The starting design is a nanobody modelled against a PIN domain-containing protein from Betaproteobacteria. It sits mainly on its CDR2 loop, with some help from CDR3.

Target: MNSVLLDTSFLISFSDPARAHHTVAVQYYRECVQRQVPMYLSTIVISEFQVKQAINDLPLRNFVVLPFNVDHAMRCGLLIRDLARDPSDDRVRVKDDFKLMAQCDCEGIGHVISEDASTLAKYLDRSRESGAVSAKVVLLRNGFDSTWFENGQTRLVP

Starting nanobody: QVQLQESGGGLVQAGGSLKLSCTASGLTSSDYLLGWFRQIARKKREFVASIDTLIGVKNYLDSVKGRFIISRDDAKNTLYLQMNSLKPEDTAVYYCAAGDWDSNVYDSDSLDYWGQGTQVTVSS

Predicted structure:
């Protein structure tokens, strides 16, 4: 695991001690800090999280804030055109998911950590099968799995 | 021995501010959940705010969000609660508490260590 994007469901599990997967979210956070794996926090995710809780309640200095920019928007448009939304999926949710997928593609982010198998996980799997976006999904509901960090490569940090 | 000592309580007019302090001794790990609770009369102690020292996440009771700010000074082993825009409903005995980082902070029964309490009185 060289870098991760954190979605809103991860942040909710991470911030709330009463959530079922809180301990797993904390374990992934600690491992990323210890191994100096960049944890990206999209401005799209920030806006969604802010509805329920102030983002400043989180340890923001340990995250890399990732603004949604023009390159991300252009890539998102191509993904929407090429991957096509399933009619049964919520249109608003899918549009936000494609924005995160575009950010992963543009920035070379290899993994997304999420609480559950959301529409994001489905469309990331389809995108990977078609060769468009290579990011993989790590699910909190599966428990903490340290093998995500066992790739045999040593990272050099500046 | 873990010991917690609150200070900074007092009488203040509605709309005013107070800053509570809690000095902690005997906490030898950074893996504690630290929090403020308040008790009105004979009711169960109510969660007010917490900070997780392991990950740095803060949580607040909905009715105090935007008015109260929890913080800490690791060098002094001191927890703070800045209380702004105080209302008569905030009148209570305020307690500092600590437990393991994985404690359910919303349940006061899950926390191991408690201070003596400091009275906050907000006059109308």
């Amino acid at each position: 695991m060289n870098s991760v994007l954190l979605d809103t469901s991860f942040l909710i599990s991470f911030s709330d001690p009463a959530r079922a997967h809180h301990t797993v979210a904390v374990q992934y956070y600690r491992e990323c800090v210890q191994r100096q794996v960049p944890m990206y926090l999209s401005t799209i995710v920030i806006s969604e999280f802010q509805v329920k809780q102030a983002i400043n309640d989180l340890p923001l200095r340990n995250f890399v804030v990732l603004p949604f920019n023009v390159d991300h928007a252009m890539r998102c448009g191509l993904l929407i055109r090429d991957l096509a939304r399933d009619p049964s999926d919520d249109r608003v949710r899918v549009k936000d998911d494609f924005k995160l997928m575009a950010q992963c593609d543009c920035e070379g982010i290899g993994h997304v950590i999420s609480e559950d198998a959301s529409t994001l996980a489905k469309y990331l799997d389809r995108s990977r099968e078609s060769g468009a976006v290579s990011a993989k999904v790590v699910l909190l509901r599966n428990g903490f799995d340290s093998t995500w960090f066992e790739n045999g490569q040593t990272r050099l940090v500046p | 021995q873990v010991q917690l000592q609150e200070s900074g309580g007092g009488l203040v007019q509605a709309g005013g501010s107070l800053k509570l302090s809690c000095t902690a001794s005997g906490l030898t790990s950074s893996d504690y959940l630290l929090g403020w609770f308040r008790q009105i009369a004979r009711k169960k102690r109510e969660f007010v705010a917490s900070i997780d020292t392991l990950i740095g996440v803060k949580n607040y009771l909905d009715s105090v969000k935007g008015r109260f700010i929890i913080s800490r000074d690791d060098a002094k082993n001191t927890l703070y609660l800045q209380m702004n825009s105080l209302k008569p409903e905030d009148t209570a005995v305020y307690y500092c508490a600590a437990g393991d980082w994985d404690s359910n902070v919303y349940d006061s029964d899950s926390l191991d260590y408690w201070g003596q309490g400091t009275q906050v009185t907000v006059s109308s």

Numbering is sequential along each chain, not an antibody scheme. Structures and binding outcomes are all computed predictions, not measurements.

In CDR2, binder L54 rests against target R30, while binder I55 and V57 cover a largely hydrophobic patch of target F14, S15, V26, Y29 and L58. Binder K58 and N59 supply hydrogen bonds. In CDR3, W101 meets target V26 and Y106 meets target A18. Each design below alters the binder of the incumbent, the best design so far.

Would I55L+G56S+N59Y+Y106H impair predicted recognition of the target? Yes, severely. The model finds no reliable pose. Binder I55 lay against target F14, V26 and Y29, and binder N59 hydrogen-bonded to target Q53 and the S15 backbone. Leucine's different branching and tyrosine's bulk could each disturb that fit, but four simultaneous changes leave the cause open.

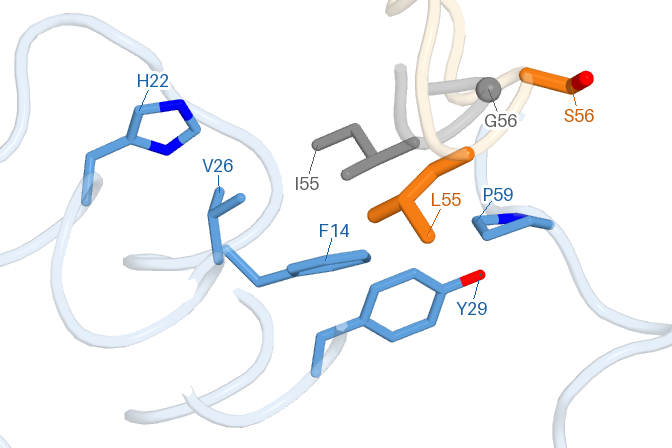
I55L and G56S overlaid on the incumbent's pose near target F14, V26 and Y29, with old side chains gray, new ones orange and target residues blue. Only one of the repeated predictions is pictured each time, with dashes for its possible hydrogen bonds; the discussion ignores those that don't recur across predictions.

What is the predicted verdict on N59G+N104M: tighter, looser or the same? Much looser, with no dependable placement. Glycine has no side chain to make binder N59's hydrogen bonds. Since binder N104 only grazed target A18, losing that amide is the likelier culprit.

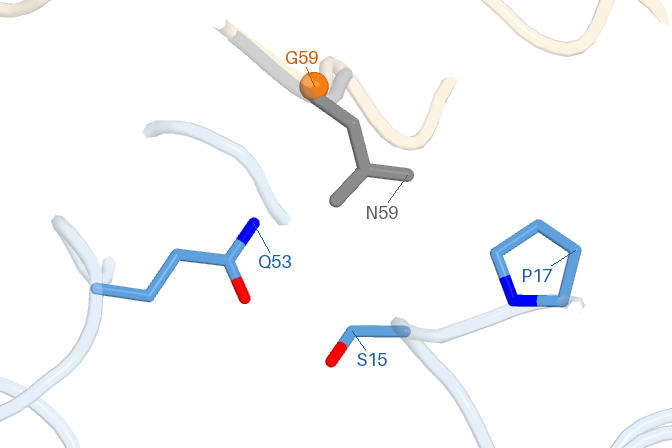
N59G overlaid on the incumbent's pose, with target S15, P17 and Q53.

Does V57I+K58T+W101L+Y106E improve or worsen modelled binding? It worsens it greatly, leaving the pose uncertain. Binder V57 nestled against target F14, S15 and L58, while binder K58 bonded through its backbone to target Q53 and D57. Branched threonine might distort that stretch, and two CDR3 aromatic rings disappear too.

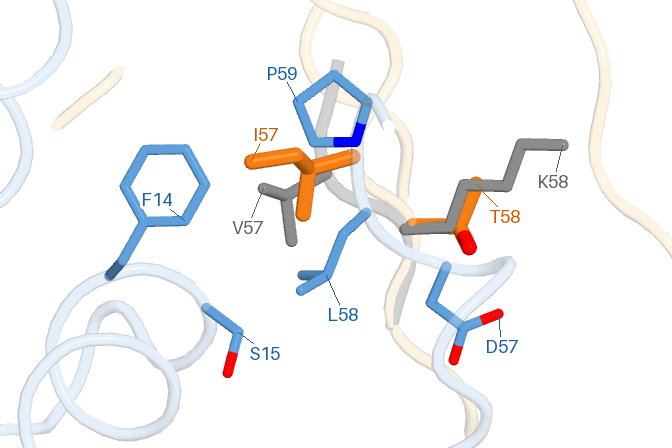
V57I and K58T overlaid on the incumbent's pose, with target F14, S15, D57 and L58.

Is predicted binding gained or reduced with I55Y+S103T? Sharply reduced, and no trustworthy complex emerges. Binder S103 merely brushed target P17, so suspicion falls on position 55, where tyrosine may not fit the space isoleucine filled.

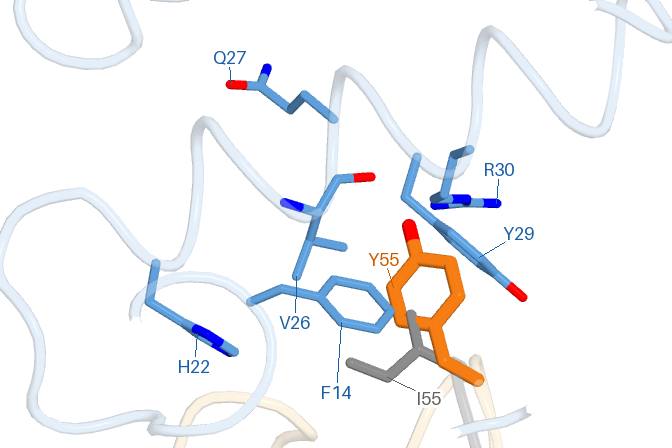
I55Y overlaid on the incumbent's pose, with target F14, V26, Y29 and R30.

N104K+Y106F should impair recognition: true, according to the model? True, and badly, with no settled pose. Both binder positions lay by target A18. One gains a positive charge and the other loses a hydroxyl, but their modest contacts do not explain so large a drop.

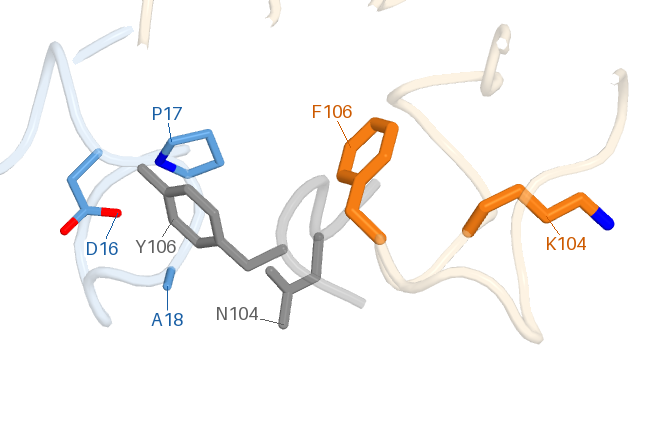
Y106F and N104K overlaid on the incumbent's pose, with target D16, P17 and A18.

Tighter, looser or the same: what is predicted for D52N+L54E+D102N? Tighter, and this becomes the incumbent. Where leucine simply leaned on target R30, binder E54 forms a salt bridge with it. Pairing opposite charges plausibly helps, though the other two changes, which make no steady target contact, also remove negative charges and may contribute.

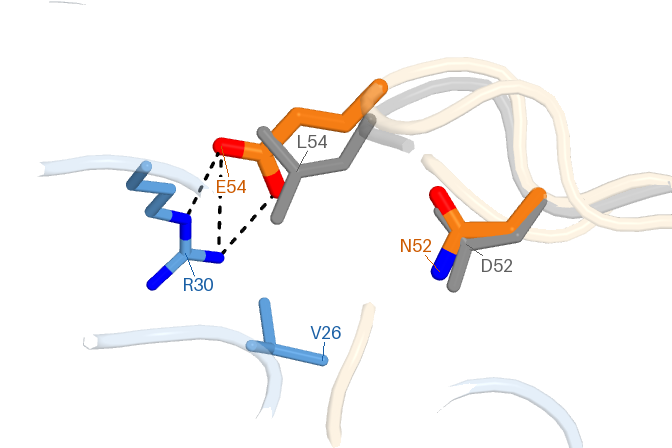
L54E and D52N, with target V26 and R30.

Does V105P improve or worsen computed binding? It improves it and is carried forward. Binder V105 hardly reached target P17, whereas proline packs against it and may also stiffen CDR3. This single change earns the credit, even though binder framework residue K65 loses its hydrogen bond to the target K52 backbone.

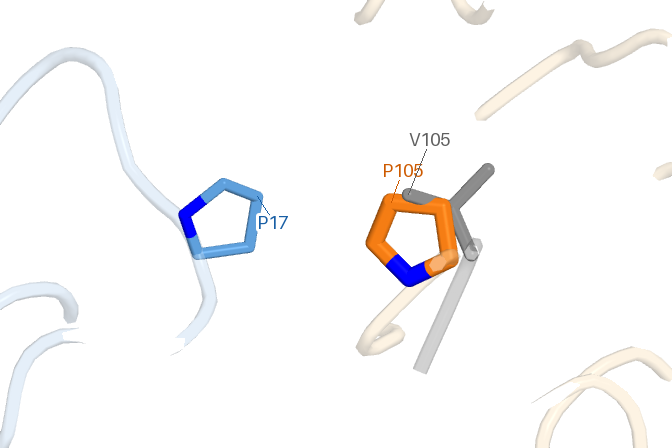
V105P beside target P17.

With I55R+K58V+N59E+Y106V, is expected binding gained or reduced? Greatly reduced; the model cannot place the nanobody reliably. Arginine brings charge to the hydrophobic patch, and glutamate cannot donate hydrogen bonds as binder N59 could. Valines replace the lysine lying on target D57 and the ring covering target P17 and A18. Any of these could hurt.

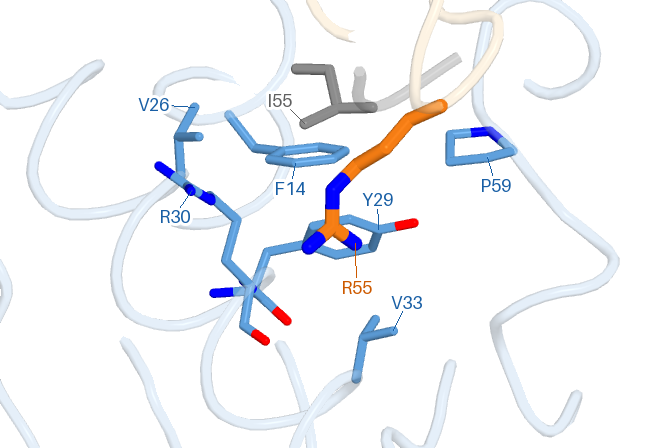
I55R overlaid on the incumbent's pose, with target F14, V26, Y29 and R30.

Would L33I+T53L impair predicted recognition? No, it stays about level, and the incumbent stands. Neither binder position holds a steady target contact before or after. Binder Y106 picks up a hydrogen bond to target D16, without evident benefit.

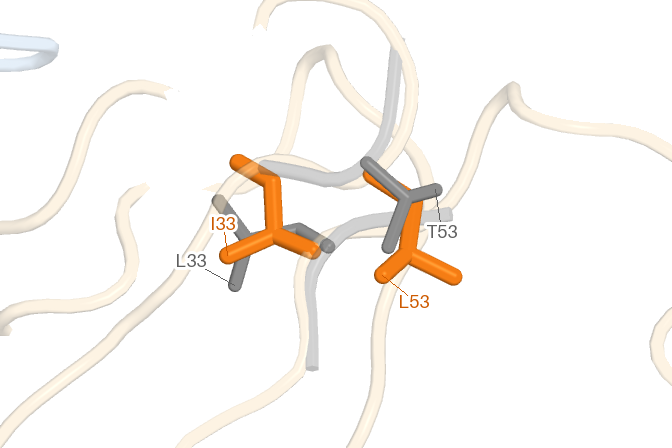
L33I and T53L, with no target residue close enough to draw.

What is the model's verdict on E54K+I55V+K58I+N104S? Far looser, with no credible pose. Lysine at binder position 54 would face the like-charged target R30, ending the salt bridge. Valine also offers the hydrophobic patch less surface, and binder K58 changes again, so repulsion is only one candidate.

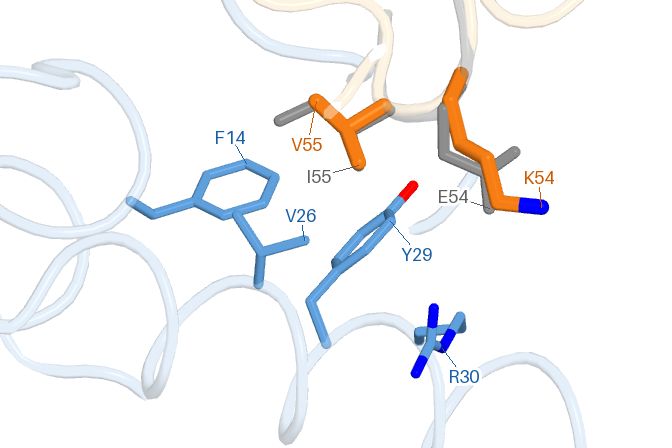
I55V and E54K, with target F14, V26, Y29 and R30.

Does L33I+G99V improve or worsen predicted binding? It improves it, giving a new incumbent. Binder I33, in CDR1, now packs against target P17, which binder Y106 leaves while gaining a hydrogen bond to target D16. Binder W101 reaches target T23, and binder K65 regains its bond. L33I made no steady contact when paired with T53L, so V99, itself without one, may be reshaping the loops.

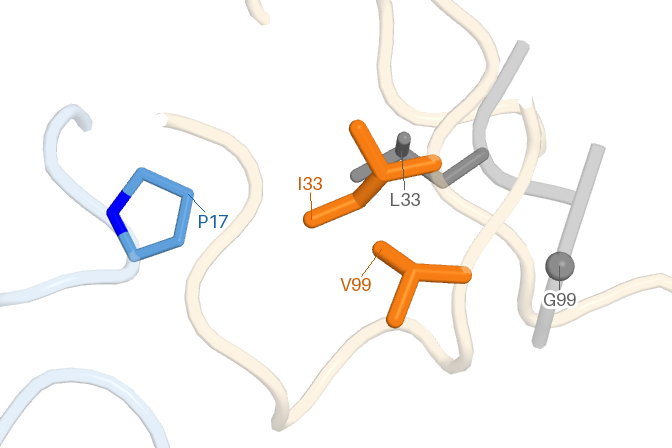
L33I and G99V, with target P17.

Is modelled binding gained or reduced with S30N+T53L+E54D+W101P? Heavily reduced. Binder W101 spread across target H22, T23, V26 and R30, and proline keeps none of those contacts. Binder D54 retains the salt bridge, though not glutamate's packing, and binder positions 30 and 53 have no steady contact. Losing the broad ring probably costs most.

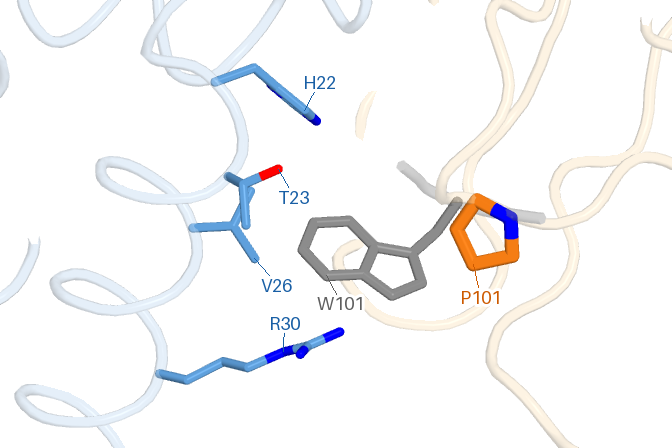
W101P, with target H22, T23, V26 and R30.

V57L+K58W should impair recognition: does the prediction agree? Yes, strongly, and the pose becomes unreliable. Both binder side chains grow, one against target F14, S15 and L58, the other against target D57. Crowding could pull apart the backbone hydrogen bonds there.

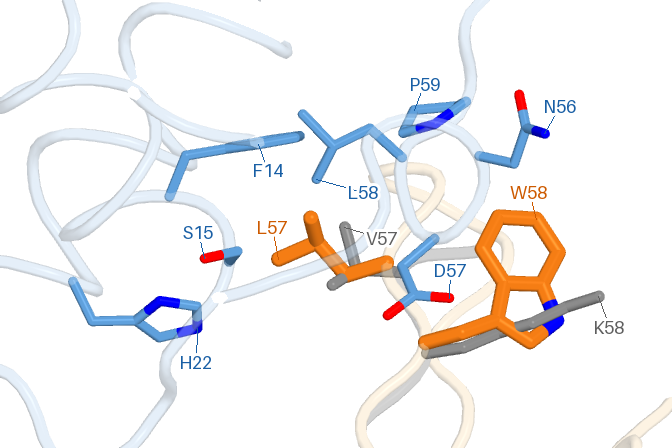
V57L and K58W overlaid on the incumbent's pose, with target F14, S15, D57 and L58.

Is G56H+N104D+P105S+Y106F predicted to be tighter, looser or the same? Much looser. Binder S105 loses proline's contact with target P17. Binder F106 lacks the hydroxyl for bonding to target D16 and no longer packs on D16 or A18. Binder H56 and D104 only skim the surface, so a weakened CDR3 grip seems the likeliest explanation.

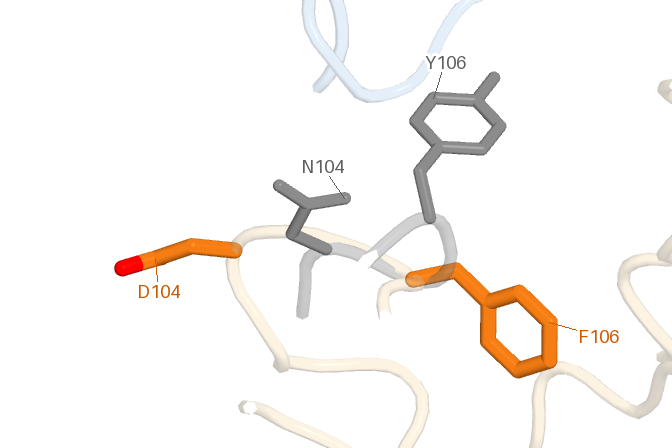
Y106F and N104D, with the old binder overlaid on the new pose and no target residue close enough to draw.

Does T53L+D100R+S110N+L111I improve or worsen expected binding? It improves it, and all four changes are kept. None of these binder positions makes steady target contact before or after, so contacts do not explain the gain. Loop shape or overall charge might.

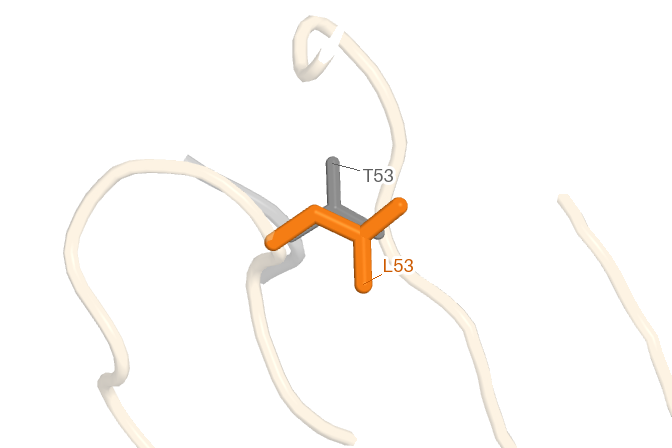
T53L, with no target residue close enough to draw.

That last design is the overall best, with a confidently modelled interface and far better predicted binding than the start. It carries L33I+D52N+T53L+L54E+G99V+D100R+D102N+V105P+S110N+L111I.

Final nanobody: QVQLQESGGGLVQAGGSLKLSCTASGLTSSDYILGWFRQIARKKREFVASINLEIGVKNYLDSVKGRFIISRDDAKNTLYLQMNSLKPEDTAVYYCAAVRWNSNPYDSDNIDYWGQGTQVTVSS

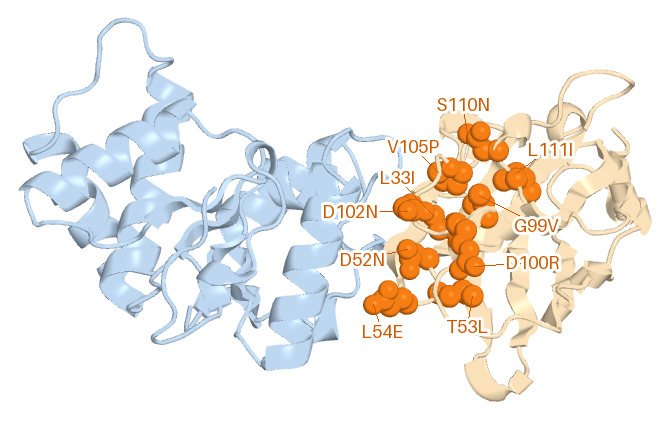
The final complex, with the target pale blue, the binder pale orange and side chains that differ from the start as orange spheres.

For this target, the predictions favor an intact CDR2 core: binder I55 and V57 as compact hydrophobes around target F14, K58 with its backbone bonded to target Q53 and D57, and N59 as a small amide between target S15 and Q53. Beside it, they favor an acid at binder position 54 facing target R30. In CDR3, they favor a broad aromatic at 101 across the helix bearing target H22 to R30, proline at 105 against target P17, and tyrosine at 106 by target D16 and A18. Binder I33 adds hydrophobic contact with target P17.

The predictions argue against replacing binder residues 55 to 59, putting positive charge opposite target R30, or giving up W101 or Y106. Every design that did so fared far worse, although each carried several changes, so individual blame remains an inference.